Mutating a nanobody against an Aminobacter DnaJ-class chaperone

The target is a DnaJ-class molecular chaperone from Aminobacter, possibly a single domain of it: MTGTALYEVLGVGRNATPDEINNAYVEKVSNLPNCGISGLIVKVFGLKYHFDYAYSVLGNASKRSLYDAEPDKFDSATPNYLGF

The starting nanobody, numbered sequentially along its chain, is: QVQLVESGGGLAKPGGSLRLSCVATGTDFSMSLMGWYRQAPGKDRELVAEIIDPRITNYADSVKGRFTISRDDAKNAVYLQMSDLKSEDTAVYYCNIKTMRHVGGAPVIYSYWGQGTRVTVSS

All structures and changes in binding described here come from prediction, not from measurement.

With the starting nanobody as the template, what does H102F in CDR3 do? Computed binding goes down sharply. Binder H102 has no persistent target contact, and the candidate cannot be placed reliably, so the contacts do not explain the cost of this more hydrophobic ring.

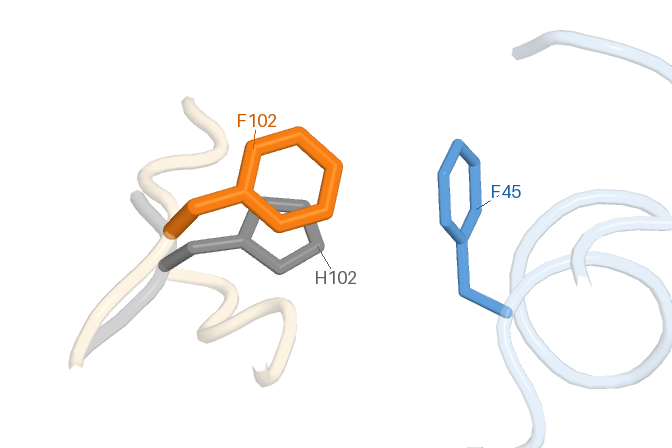
H102F is overlaid on the template's pose near target F45, with the old side chain gray, the new one orange and target residues blue. The close-ups each come from a single predicted structure, whose polar contacts are dashed; only those that persist from model to model count as bonds in the text.

How does K98R+G104R+V108I, all in CDR3, compare? It scores below the template. In the binder, K98 grazes target S38, G104 grazes target A5 and V108 rests against target V9. Each replacement is larger, but with no dependable model of the complex, the loss cannot be traced to any one.

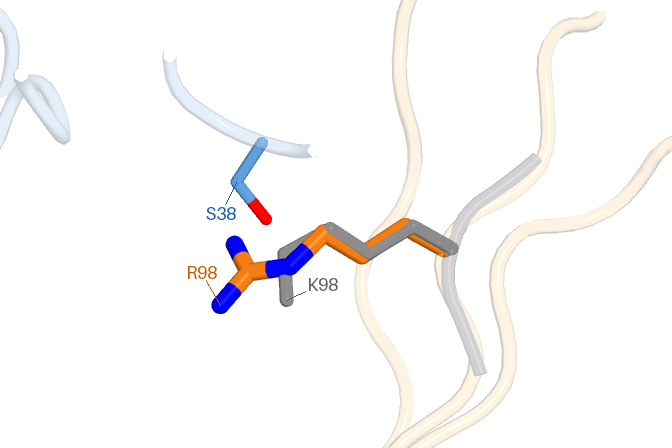
K98R is overlaid on the template's pose beside target S38.

What follows from T57L+R101N+P107L, spanning CDR2 and CDR3? The set is predicted to be severely damaging, and its binding position is uncertain. Binder T57 only brushes target I37, but R101 forms a salt bridge with target E8, and P107 lies against target F45, L47 and H50. Losing the charge or proline's backbone constraint could each be costly.

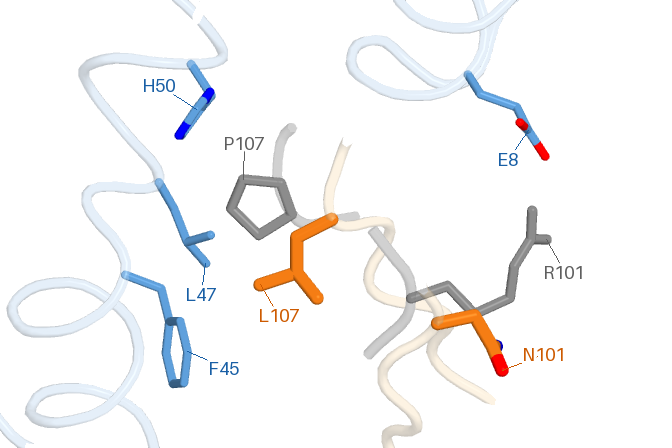
P107L and R101N are overlaid on the template's pose with target E8, F45, L47 and H50.

And E50V+R101H+G105L, in the same loops? This candidate scores far below the template and has no reliable placement. Binder E50 hydrogen-bonds to target S38 and the backbone of I37, which a valine side chain cannot do. A mostly neutral histidine at 101 is a poor partner for target E8, and leucine adds bulk where binder G105 skims target H50 and A77. Any of these may contribute.

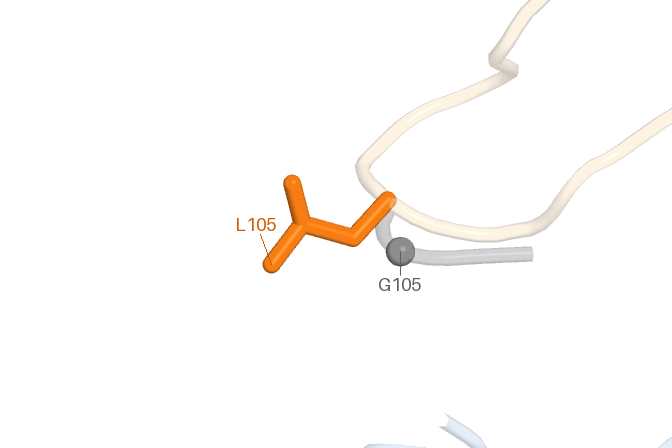
G105L is overlaid on the template's pose, with no target residue near enough to draw.

What happens with G104R+A106F+V108I in CDR3? Computed binding goes up, and this candidate becomes the template. The pose shifts, and binder R104 forms salt bridges with target D72 and D75 while touching T2 and A5. Where binder A106 met only target H50, phenylalanine also reaches A5, L6, V9, Y53, D75 and S76. Binder I108 keeps target V9 and adds E8.

Positive charge beside acidic residues and a ring against a largely hydrophobic patch both make chemical sense. Yet G104R and V108I also appeared in the lower-scoring candidate with K98R, so either K98R hurt there or these mutations need A106F.

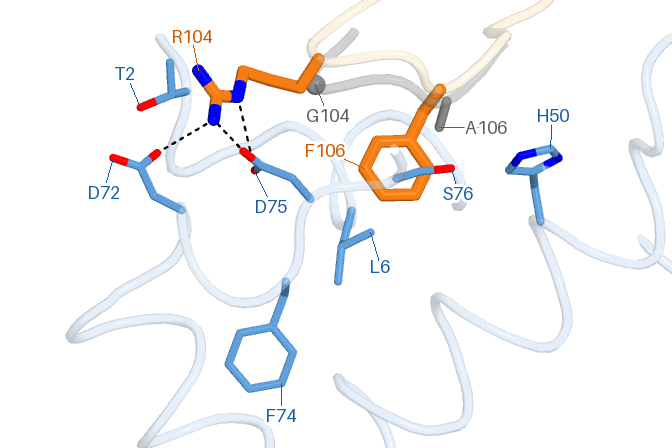
A106F and G104R are shown with target T2, L6, H50, D72, F74, D75 and S76.

Does M31K in CDR1 change anything? It is predicted to be advantageous and is carried forward. Neither methionine nor lysine holds a lasting contact with the target in this comparison, so the contacts leave the gain unexplained.

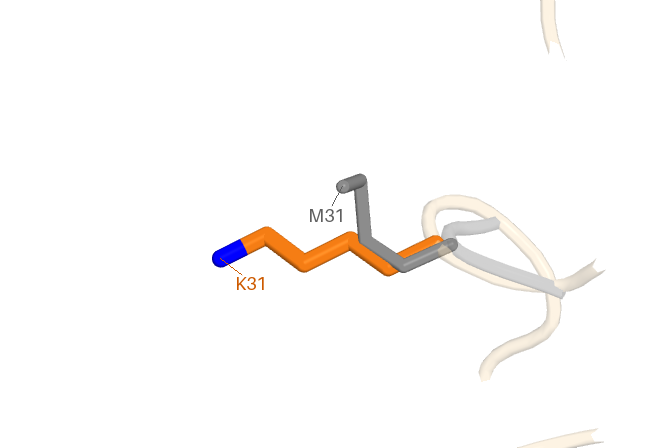
M31K is shown with no target residue near enough to draw.

What is the effect of F106L in CDR3? Computed binding goes down steeply, and no trustworthy arrangement emerges. Binder F106 sits among target A5, L6, V9, H50, Y53, F74, D75 and S76. Leucine is also hydrophobic, but smaller and branched, which suggests that shape matters here and hydrophobicity alone is insufficient.

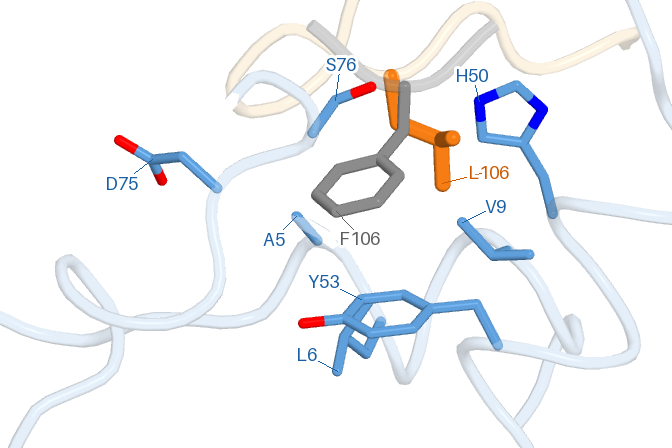
F106L is overlaid on the template's pose with target A5, L6, V9, H50, Y53, D75 and S76.

What about L33G+F106L+P107L, across CDR1 and CDR3? It scores far below the template, with its placement unresolved. Glycine removes the binder side chain that leans on target I37 and S38, and P107L alters the residue facing target F45, L47 and H50. Since F106L alone already causes a large predicted loss, little can be inferred about its companions.

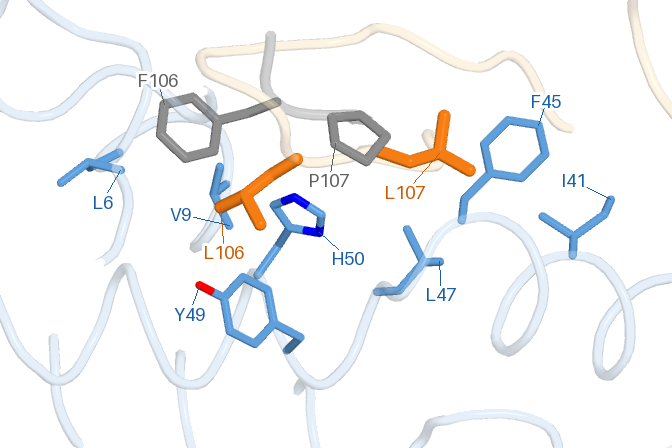
F106L and P107L are overlaid on the template's pose with target L6, V9, I41, F45, L47, Y49 and H50.

How does I52M+N58I+F106H, in CDR2 and CDR3, fare? It scores above the template and replaces it. Binder I52 touched only target I37, whereas the longer methionine also reaches I41 and F84. Binder I58 meets target G36 and I37 as asparagine did, with a more hydrophobic surface. Binder H106 keeps a flat ring against target L6, V9, Y53 and S76, and adds hydrogen bonds to H50 and the backbone of F74.

Elsewhere, the binder's framework L47 gains contact with target C35, and binder K98 hydrogen-bonds to target S38. Broader packing and new polar bonds may both help, but no mutation can be credited alone.

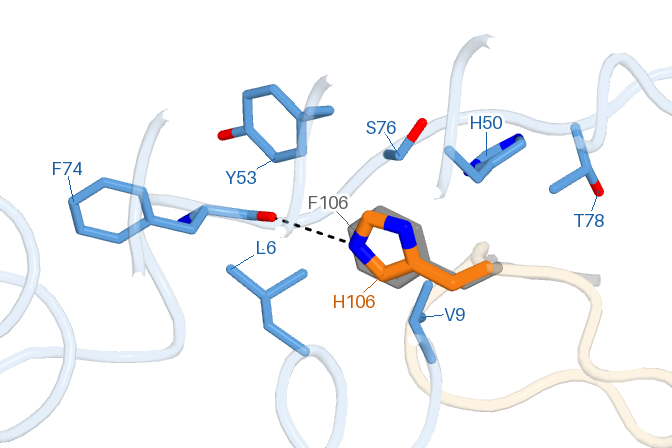
F106H is shown with target L6, V9, H50, Y53, F74, S76 and T78.

What comes of M100L+R104G+H106A in CDR3? These mutations are predicted to be very damaging, and the complex cannot be modelled with confidence. Returning binder positions 104 and 106 to their starting residues removes the charge that pairs with target D72 and D75, along with the hydrogen-bonding ring. Leucine also reshapes the spot where binder M100 meets target F45 and F84. The separate costs are unknown.

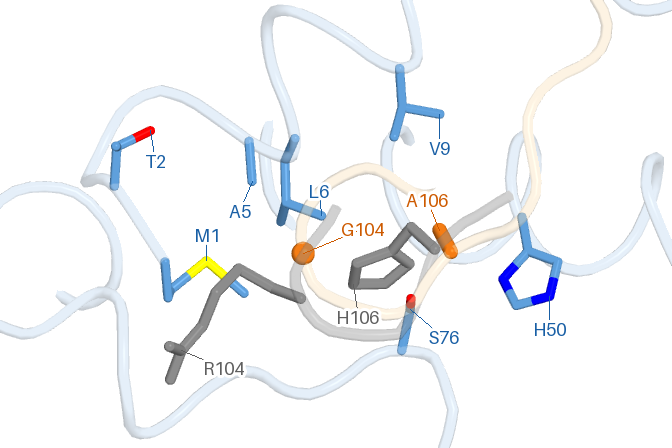
H106A and R104G are shown with target M1, T2, A5, L6, V9, H50 and S76.

Where does R104S+I108R+I109W, also in CDR3, land? It scores well below the template, a large drop with no credible bound structure. Serine cannot supply the salt bridges of binder R104. Arginine at 108 brings charge near target E8 but also against hydrophobic V9, and tryptophan may crowd the place where binder I109 meets target L47.

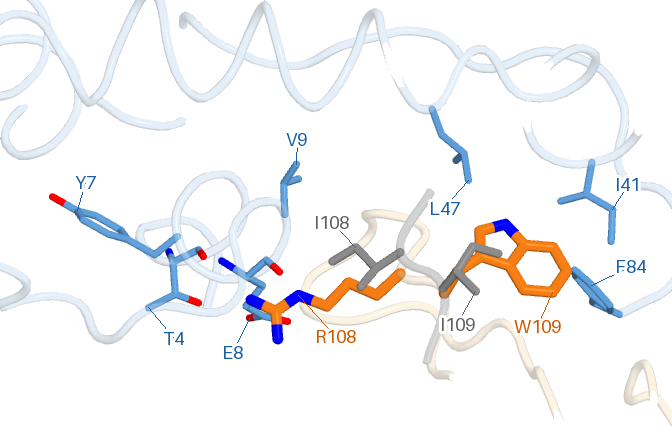
I109W and I108R are overlaid on the template's pose with target T4, Y7, E8, V9, I41, L47 and F84.

What does I108L do in CDR3? Computed binding goes down. Both side chains lie against target E8 and V9, so the contacts alone do not account for it. Isoleucine, like the starting valine, branches next to the backbone, and that shape may suit the site or the loop better.

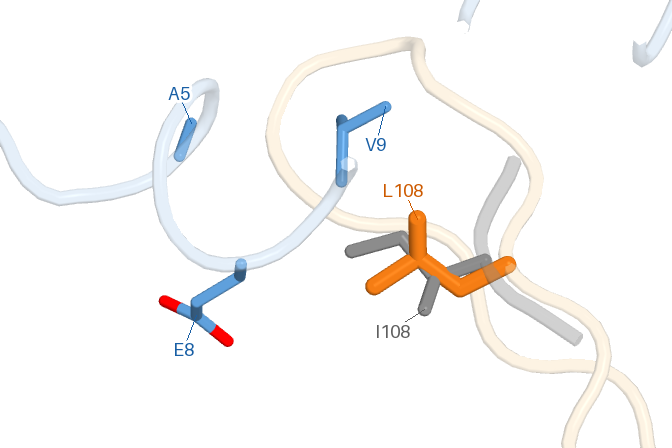
I108L is shown with target A5, E8 and V9.

How about I56L+V103M+R104Y, in CDR2 and CDR3? The combination is predicted to be strongly damaging. Binder L56 meets target I37 more fully than isoleucine did, and M103 adds target E8 to its contact with A5. However, Y104 merely rests against target D75, losing the salt bridges to D72 and D75, the contact with A5 and a backbone hydrogen bond with S76. Binder H106 also loses its bond to the backbone of target F74. These losses probably outweigh the extra packing, though R104Y is not tested alone.

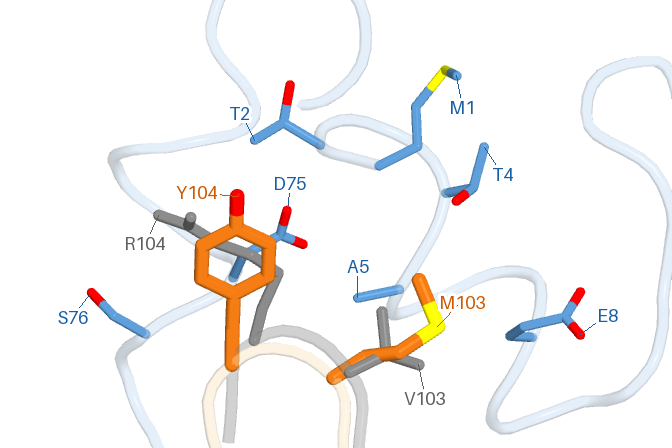
R104Y and V103M are shown with target M1, T2, T4, A5, E8, D75 and S76.

What is the result of I108E in CDR3? Computed binding goes down a long way, and the binder's position becomes uncertain. Glutamate would put negative charge beside target E8 and replace the hydrophobic surface against target V9. Repulsion and poorer packing are both plausible causes.

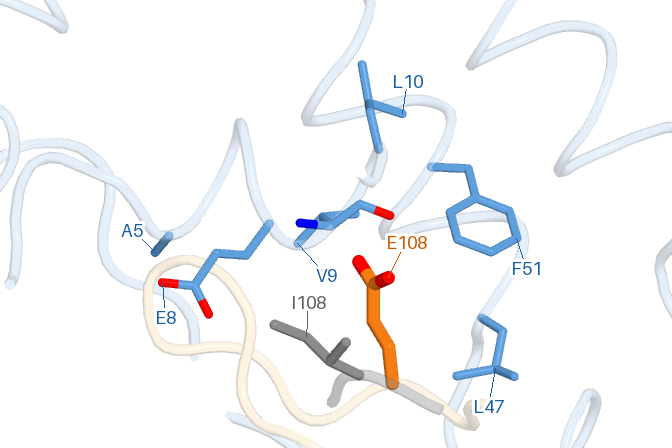
I108E is overlaid on the template's pose with target A5, E8, V9, L10, L47 and F51.

How does K31M+H102R+I108E, in CDR1 and CDR3, score? Far below the template, without a dependable bound model. Binder K31 by now skims target G83 and F84, and H102 skims target F45 and T78. K31M undoes an earlier predicted gain, but I108E alone is enough for a large loss, leaving the effect of H102R unknown.

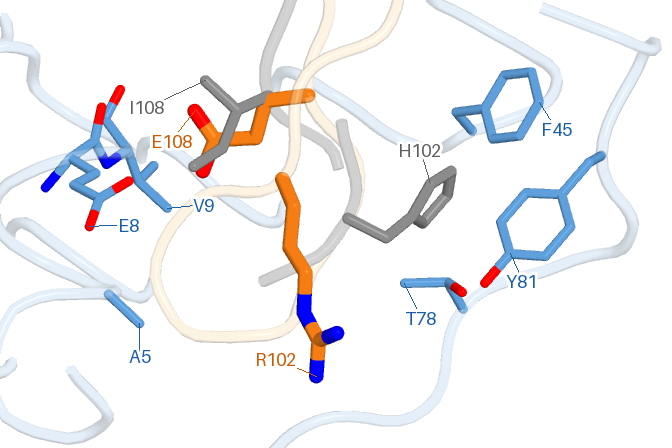
H102R and I108E are overlaid on the template's pose with target A5, E8, V9, F45, T78 and Y81.

What happens with K98D+R104I+I109V in CDR3? Computed binding goes down heavily, and no placement can be trusted. Aspartate shortens and reverses the charge of the binder side chain that bonds to target S38. Isoleucine cannot form salt bridges with target D72 and D75, and valine offers less surface to target L47. Each could play a part.

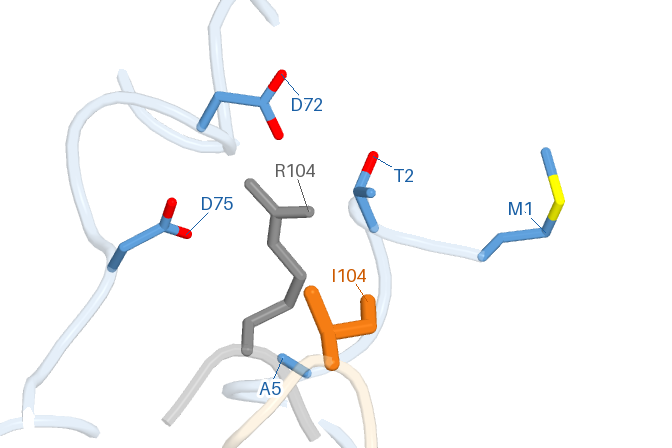
R104I is overlaid on the template's pose with target M1, T2, A5, D72 and D75.

The best design carries M31K+I52M+N58I+G104R+A106H+V108I and scores far above the start in predicted binding, with a moderately confident interface: QVQLVESGGGLAKPGGSLRLSCVATGTDFSKSLMGWYRQAPGKDRELVAEIMDPRITIYADSVKGRFTISRDDAKNAVYLQMSDLKSEDTAVYYCNIKTMRHVRGHPIIYSYWGQGTRVTVSS

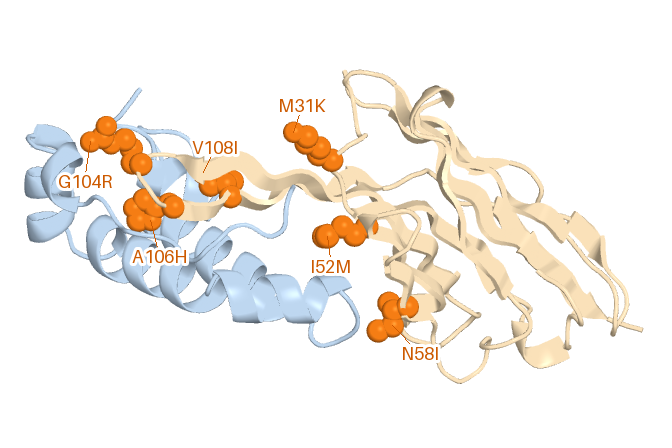
The whole final complex shows the target in pale blue, the binder in pale orange and the side chains that differ from the start as orange spheres.

For this target, the predictions favor a binder whose CDR3 offers a flat ring at 106 against target L6, V9 and Y53, with histidine also able to bond to H50 and the backbone of F74. They favor arginines at binder 104 and 101, facing target D72 and D75 and target E8 respectively, and isoleucine at 108 against target V9. Binder M100, P107 and I109 cover the hydrophobic patch around target F45 and L47. Around target I37 and S38, the favored design uses hydrophobic side chains at binder 33, 52 and 58 and hydrogen bonds from E50 and K98. Most of these preferences rest on combined mutations.

Single mutations give the clearest predicted guidance: keep lysine at binder 31, and avoid phenylalanine at 102, leucine at 106, and leucine or glutamate at 108. Every candidate that removes the arginine at 101 or 104 also scores far below its template, although always alongside other changes.